Mutating a nanobody against a DUF2442 domain-containing protein

The target is a DUF2442 domain-containing protein from Pseudomonadota, possibly a single domain of it: MEKILNIKPLEDYLIAVETSSVTGVFDVKPYLNFNVFKALKNKGYFNSVVATKYGIEWQNGQDFSSDTIIFDIKNQ

The starting design is a nanobody: QVQLVESGGGLVQPGGSLRLSCAASGFILEILYMGWYRQAPGKQRELVARFYSETYTKYADSVKGRFTISGDNAKNTVYLQMNSLKPEDTAVYYCNALIYDRNRPFSDRLYWGQGTQVTVSS

Co-folded model of the target and the binder:
């Protein structure tokens, strides 16, 4: 798994992501209607995202691995 | 263990149609999306279509208007209807799925099928 070097939450449920192999935008919108991710619709909560070594996470347990993020960025 | 099984590939003439199916089997978790990718000889694997829900789908520009992705959530199955097929659609088509399980060290995991050959030739 590649390391997450930097993230920044953006407007419209987008997150700027930098890894060792890509710099791009991860789009969270397709996931928002699943029960586990519905809380992310709150912009304050969405903006609380933090990078981990190999992914991103929110306080109440939502997460995405760097593998998923990179795959989505490369296949946008 | 989750397995993805593709079916429906084959040989067809230009202008023809094929319908691909992909079923996720095994212990079924929450599926965030299922999709189709293709790889032609000498090319990198590319997105064809992705199905998140009945109201959220995504297509490569090269297949818009010709291919339709649909899902059957009760059967954990995705379908790709391919119409107006062209020789440039010739490739191995791979199904994939993003599955979410909060009991893992990382909640999300990508799964891939073995691929099914589609050949469009006179």
């Amino acid at each position: 798994m590649e390391k997450i070097l930097n993230i920044k939450p953006l407007e419209d449920y987008l997150i700027a992501v930098e890894t060792s192999s890509v710099t791009g935008v991860f789009d969270v919108k397709p996931y928002l209607n699943f029960n586990v991710f519905k809380a992310l619709k709150n912009k304050g909560y969405f903006n609380s995202v933090v990078a981990t070594k190999y992914g991103i996470e929110w306080q109440n347990g939502q997460d995405f691995s760097s593998d998923t993020i990179i795959f989505d960025i490369k296949n946008q | 263990q989750v397995q993805l099984v593709e079916s429906g590939g084959g040989l067809v003439q230009p202008g023809g149609s094929l319908r691909l199916s992909c079923a996720a089997s095994g212990f079924i978790l929450e599926i965030l999306y299922m999709g189709w990718y293709r790889q032609a000889p000498g090319k990198q694997r590319e997105l064809v279509a992705r199905f998140y829900s009945e109201t959220y789908t995504k297509y490569a520009d090269s297949v818009k208007g010709r291919f339709t992705i649909s899902g059957d959530n009760a059967k954990n199955t995705v379908y790709l209807q391919m119409n107006s097929l062209k020789p440039e659609d010739t490739a191995v088509y791979y199904c994939n799925a993003l599955i979410y399980d909060r009991n893992r060290p990382f909640s999300d995991r990508l799964y891939w099928g073995q691929g099914t050959q589609v050949t469009v030739s006179s």

Its CDR1 and CDR2 loops cover target Pro30, Tyr31, Phe34 and Phe37. CDR3 reaches the target strand carrying Asp63 to Ser65, while framework residues rest against the helix bearing target Phe71. Numbering is sequential along each chain, rather than by an antibody scheme, and every mutation is in the binder. All structures and outcomes here are computed predictions, untested by experiment.

Design 1. Tyrosine 56 to aspartate alters a CDR2 contact with target Pro30, and leucine 98 to serine a CDR3 contact with target Tyr31 and Thr68. The pair ranks far worse than the start. No reliable pose emerges, plausibly because small polar groups cannot replace the nonpolar packing.

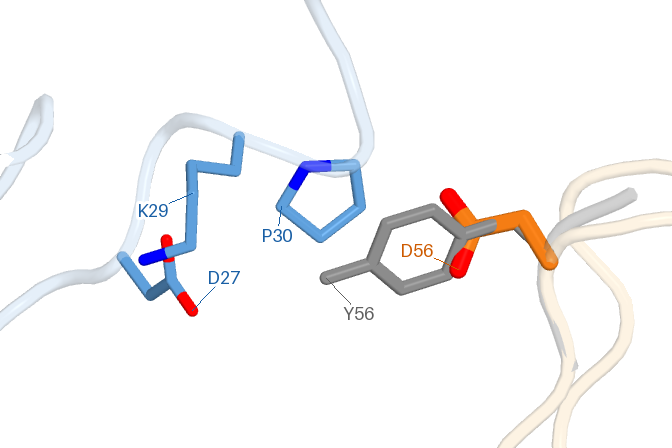
Tyrosine 56 (gray) to aspartate (orange), overlaid on the earlier pose, with target Asp27, Lys29 and Pro30 (blue). Throughout, dashed lines are the polar contacts of just the one model drawn; the discussion ignores those that don't recur across predictions.

Design 2. Leucine 32 to glutamate changes the CDR1 residue nestled among target Tyr31, Phe34 and Phe37, alongside tyrosine 56 to glutamate at target Pro30. The predicted loss is large. The binder finds no convincing placement, and burying charge against these rings is probably costly.

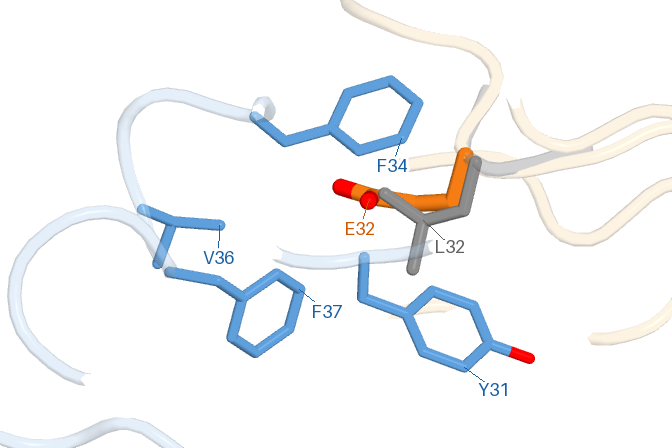
Leucine 32 to glutamate, overlaid on the earlier pose, with target Tyr31, Phe34 and Phe37.

Design 3. Leucine 32 to phenylalanine, in that aromatic cluster, accompanies phenylalanine 106 to tyrosine, where CDR3 meets target Met1, Tyr54 and Ser65. The design ranks worse. Phe32 adds target Val36, and Tyr106 hydrogen-bonds to target Thr52 and nearby backbone, but binder Tyr100 loses target Phe37. The bulkier Phe32 may crowd its neighbor.

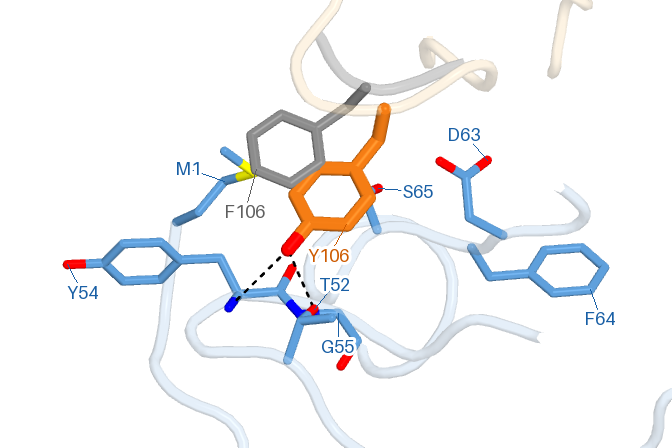
Phenylalanine 106 to tyrosine, with target Met1, Thr52, Tyr54 and Ser65.

Design 4. Tyrosine 52 to histidine changes a CDR2 ring lying on target Pro30 and Tyr31; asparagine 96 to glycine removes a CDR3 side chain grazing target Phe71. The pair is predicted to be neutral, and the start remains the current lead. His52 keeps both contacts, suggesting that a smaller ring suffices.

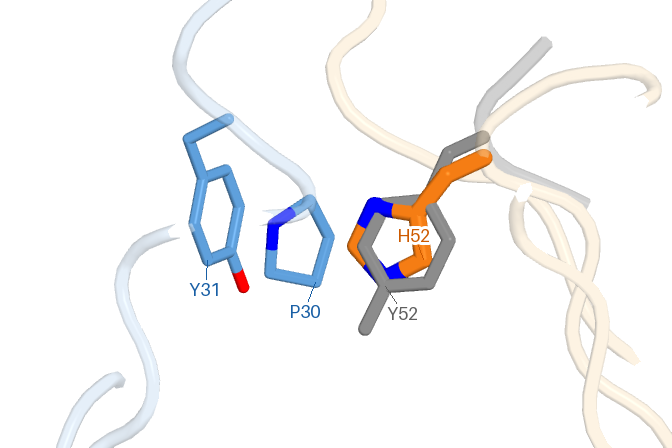
Tyrosine 52 to histidine, with target Pro30 and Tyr31.

Design 5. Isoleucine 31 to lysine in CDR1 and lysine 58 to serine in CDR2 replace residues that only brush target Phe34 and Gln76, respectively. They are predicted to be strongly deleterious. No dependable pose results, which such faint contacts do not explain.

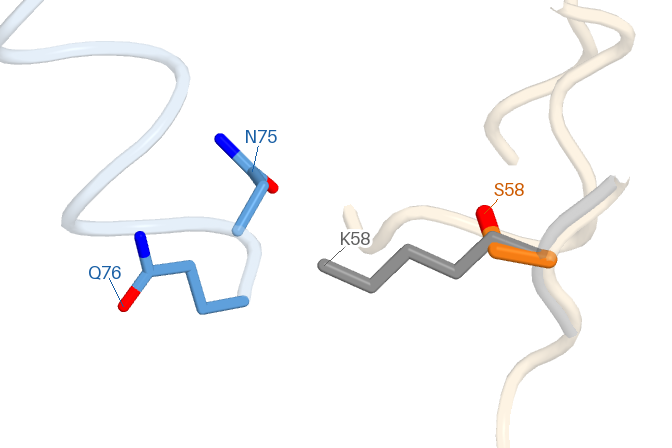
Lysine 58 to serine, overlaid on the earlier pose, with target Asn75 and Gln76.

Design 6. Tyrosine 52 to arginine, over target Pro30 and Tyr31, joins tyrosine 100 to tryptophan in CDR3. Tyr100 contacts target Val36 and Phe37 and hydrogen-bonds to target Asp63. The design ranks far worse. Its pose is uncertain; tryptophan lacks tyrosine's hydroxyl, and arginine may be a poor substitute for a ring.

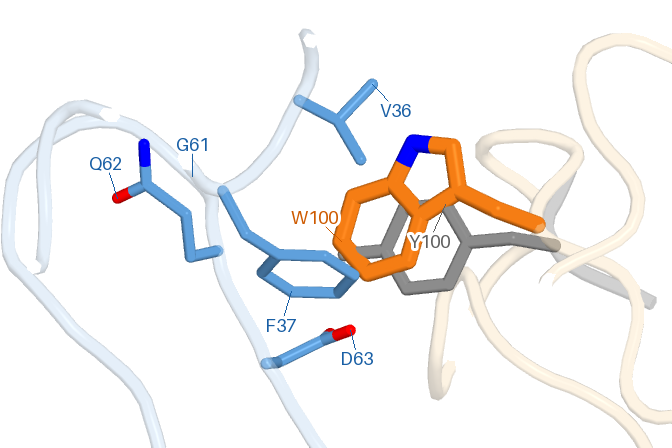
Tyrosine 100 to tryptophan, with target Val36, Phe37 and Asp63.

Design 7. Glutamate 30 to leucine changes a CDR1 residue against target Phe34, while threonine 55 to glutamate changes a CDR2 residue with no lasting contact. The pair is predicted to boost binding and becomes the current lead. Leu30 still meets target Phe34, probably suiting the ring better than a carboxylate does. Glu55 has no steady partner, though it could contribute indirectly.

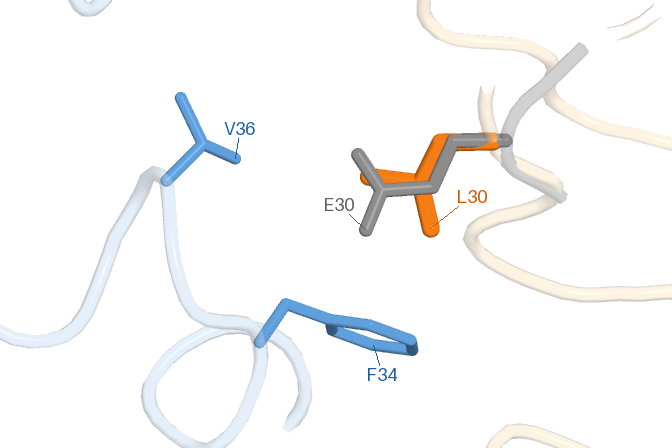
Glutamate 30 to leucine, with target Phe34 and Val36.

Design 8. Tyrosine 33 to tryptophan in CDR1 and tyrosine 56 to tryptophan enlarge the rings on target Tyr31 and Pro30, respectively. The design ranks about level and is not kept. Trp33 hydrogen-bonds to target Tyr31 and reaches target Phe71, and Trp56 adds target Lys29. Both sites apparently accommodate larger rings.

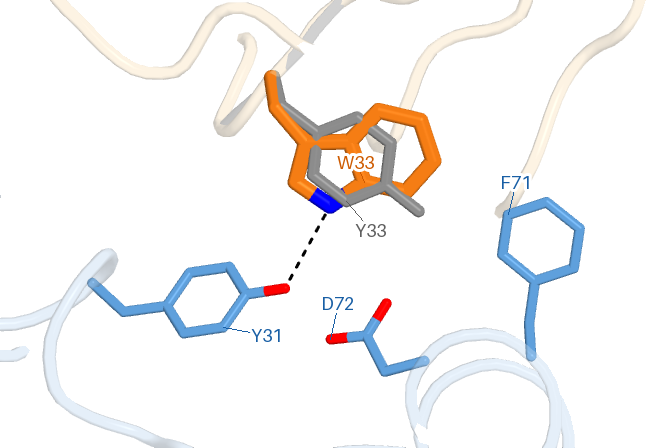
Tyrosine 33 to tryptophan, with target Tyr31, Phe71 and Asp72.

Design 9. Arginine 50 to glutamate reverses a CDR2 charge paired with target Asp72, alongside asparagine 96 to serine at the edge of target Phe71. A much weaker binder is expected. The salt bridge disappears, the pose shifts, and binder Tyr33 leaves target Tyr31. Replacing attraction with repulsion is the likely cause.

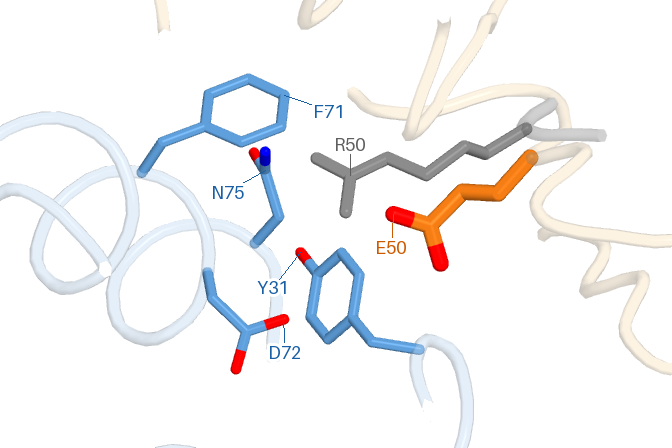
Arginine 50 to glutamate, with target Tyr31, Phe71 and Asp72.

Design 10. Tyrosine 33 to histidine and tyrosine 52 to serine replace two rings on target Tyr31, the latter also on target Pro30. The predicted loss is large. His33 hydrogen-bonds to target Tyr31 and Asp72, but Ser52 scarcely reaches the surface. Lost packing may outweigh the added bonds.

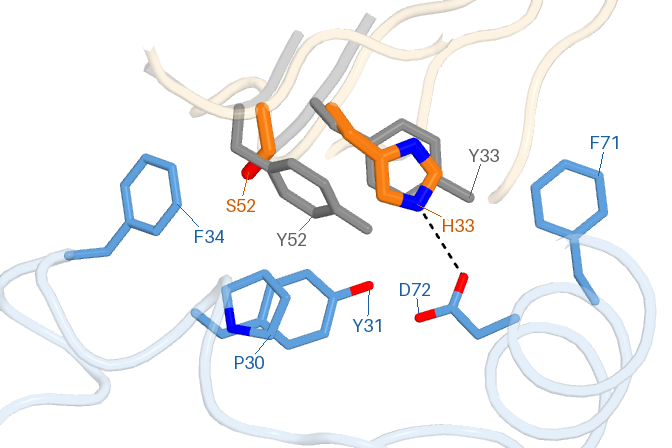
Tyrosine 33 to histidine and tyrosine 52 to serine, with target Pro30, Tyr31 and Asp72.

Design 11. In CDR3, arginine 102 to proline replaces a residue skimming target Val36 and Gly61, and leucine 110 to isoleucine reshapes one on target Phe71. The pair is predicted to be beneficial and is carried forward. Ile110 keeps its contact, while Pro102 makes no stable one. Proline may stiffen the loop, or isoleucine may fit better.

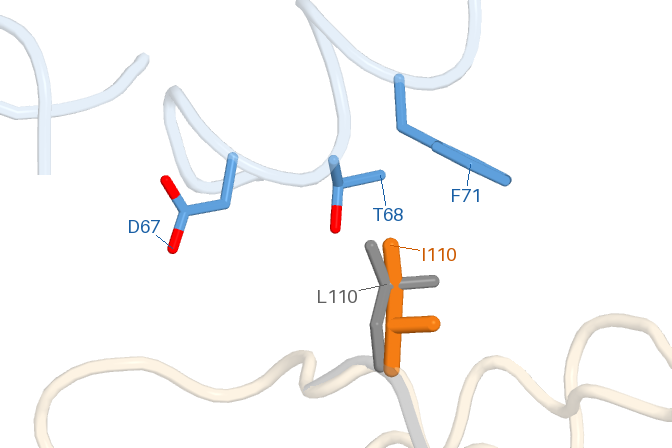
Leucine 110 to isoleucine, with target Asp67, Thr68 and Phe71.

Design 12. Tyrosine 33 to methionine, against target Tyr31, comes with asparagine 96 to tryptophan, at the fringe of target Phe71. The design ranks far worse. Trp96 settles onto target Phe71 and hydrogen bonds appear elsewhere, but Met33 only grazes the target. The missing ring or the added bulk could be responsible.

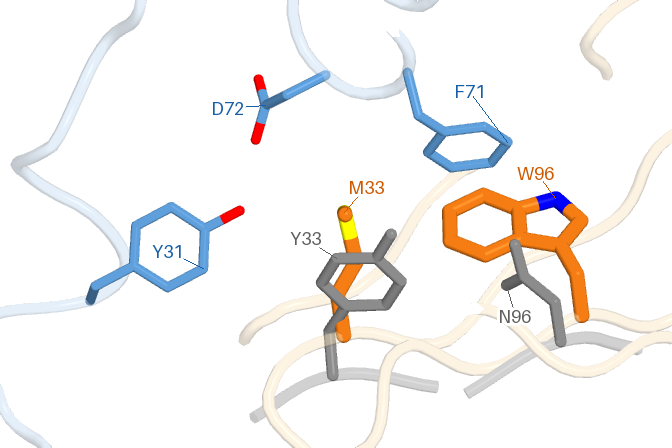
Tyrosine 33 to methionine and asparagine 96 to tryptophan, with target Tyr31 and Phe71.

Design 13. Proline 105 to leucine alters a light CDR3 contact with target Asp63, and phenylalanine 106 to isoleucine replaces a ring on target Met1 and Tyr54. The result is a predicted gain, and both mutations join the current lead. Ile106 retains only target Met1, but binder Ser107 gains a backbone hydrogen bond to target Asp63, whose charge is no longer close to binder Asp108. The loop probably sits more comfortably.

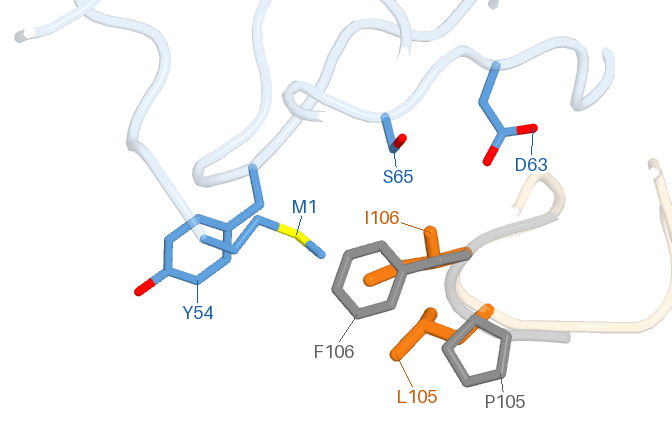
Proline 105 to leucine and phenylalanine 106 to isoleucine, with target Met1, Tyr54 and Asp63.

Design 14. Leucine 32 to proline, in the target's aromatic cluster, accompanies tyrosine 56 to isoleucine, now against target Lys29 and Pro30. They are predicted to diminish binding sharply. Pro32 loses target Phe37, Ile56 loses target Lys29, and binder Tyr100 gives up target Val36 and a hydrogen bond to target Asp63. Proline may distort CDR1 and unsettle its neighbors.

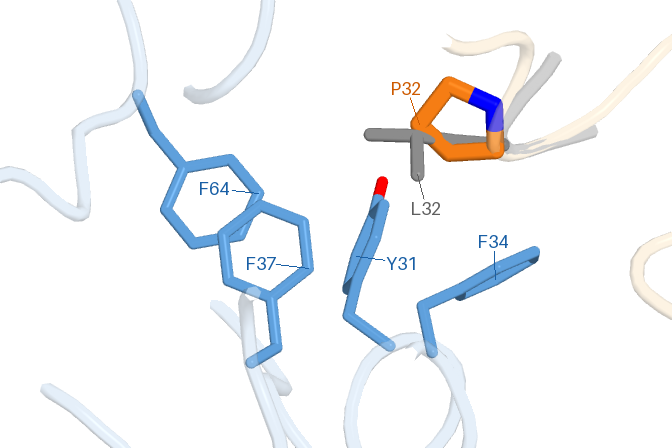
Leucine 32 to proline, with target Tyr31, Phe34 and Phe37.

Design 15. Leucine 30 to alanine shortens a residue resting on target Phe34, and isoleucine 31 to phenylalanine enlarges one that merely brushes it. The design ranks worse. Ala30 loses the contact and Phe31 remains marginal, suggesting that position 30 needs enough length to reach the ring.

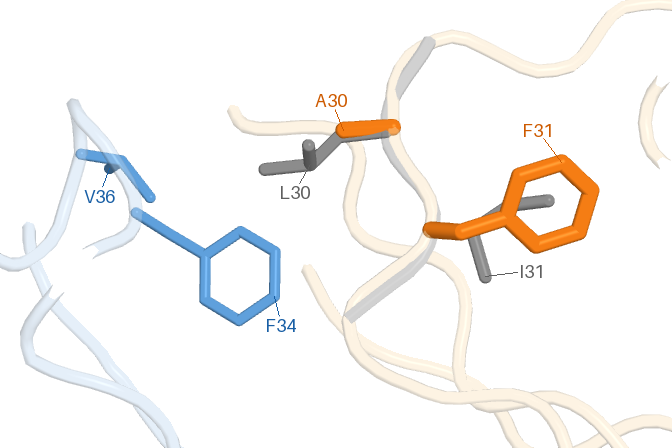
Leucine 30 to alanine and isoleucine 31 to phenylalanine, with target Phe34 and Val36.

Design 16. Tyrosine 52 to methionine, over target Pro30 and Tyr31, joins aspartate 108 to tryptophan in CDR3. Asp108 lies against target Phe64 and hydrogen-bonds to target Ser65 and Thr68. A far weaker binder is expected. No trustworthy pose is found; bulky tryptophan probably cannot reproduce that polar network, and position 52 also loses its ring.

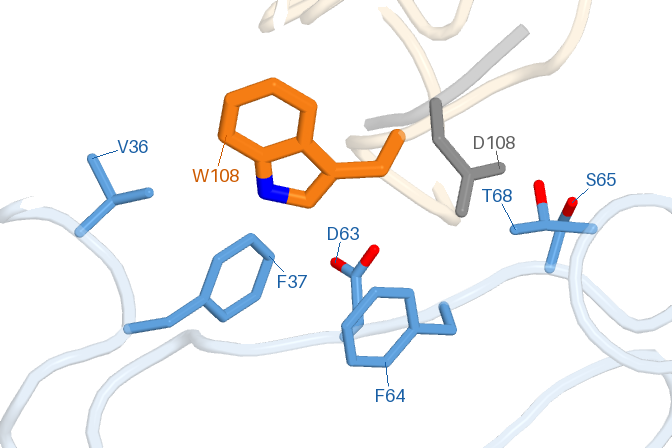
Aspartate 108 to tryptophan, with target Phe64, Ser65 and Thr68.

Design 17. Tyrosine 33 to phenylalanine takes the hydroxyl off a ring on target Tyr31, and isoleucine 110 to leucine restores the original residue on target Phe71. The pair is predicted to be deleterious. Both contacts persist and Phe33 adds target Phe71, so the contacts leave this loss unexplained.

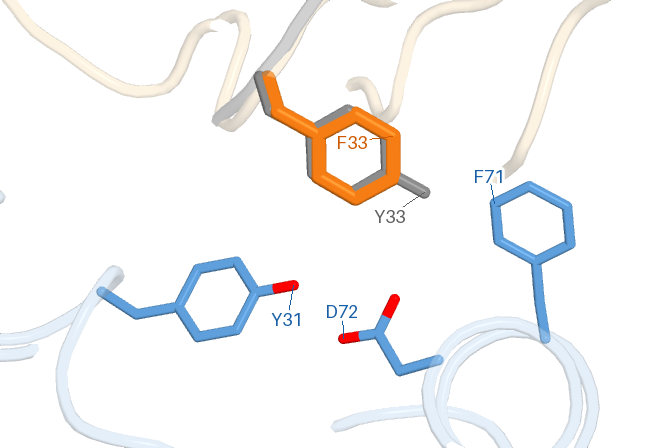
Tyrosine 33 to phenylalanine, with target Tyr31, Phe71 and Asp72.

Design 18. Leucine 32 to glutamine and tyrosine 52 to valine change residues that together cover target Pro30, Tyr31, Phe34 and Phe37. The design ranks far worse. It cannot be placed reliably, perhaps because a polar amide and a short branched side chain cover these rings poorly.

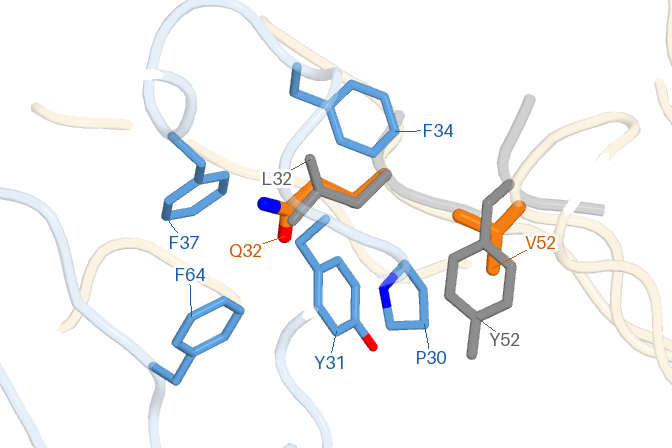
Leucine 32 to glutamine and tyrosine 52 to valine, with target Pro30, Tyr31, Phe34 and Phe37.

The best overall is design 13, which ranks far better than the start and has a confidently predicted interface. It carries Leu30, Glu55, Pro102, Leu105, Ile106 and Ile110.

Its sequence is: QVQLVESGGGLVQPGGSLRLSCAASGFILLILYMGWYRQAPGKQRELVARFYSEEYTKYADSVKGRFTISGDNAKNTVYLQMNSLKPEDTAVYYCNALIYDPNRLISDRIYWGQGTQVTVSS

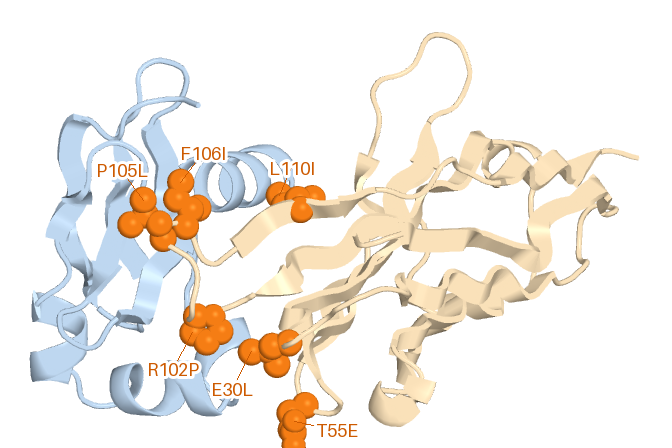
The final complex, with the target pale blue, the binder pale orange and mutated side chains as orange spheres.

Because the mutations come in pairs, the preferences of single positions are inferences. Over the target patch from Pro30 to Phe37, the predictions favor leucines at binder positions 30, 32 and 98, tyrosine or tryptophan at 33 and 56, and tyrosine or histidine at 52. Against target Phe71, they favor binder Ile110, alongside the unchanged framework residues Tyr37 and Trp112.

They also favor keeping the binder's polar anchors: Arg50 with target Asp72, Tyr100 and Ser107 with target Asp63, and Asp108 with target Ser65 and Thr68. The intervening loop does best with proline at 102 and aliphatic residues at 105 and 106.

The predictions disfavor charged or small polar residues on the nonpolar patch, removing the binder's rings at 33, 52 and 56, and reversing its charge at 50. Extra contacts alone are a poor guide, since several designs gain hydrogen bonds while losing existing packing, and rank worse.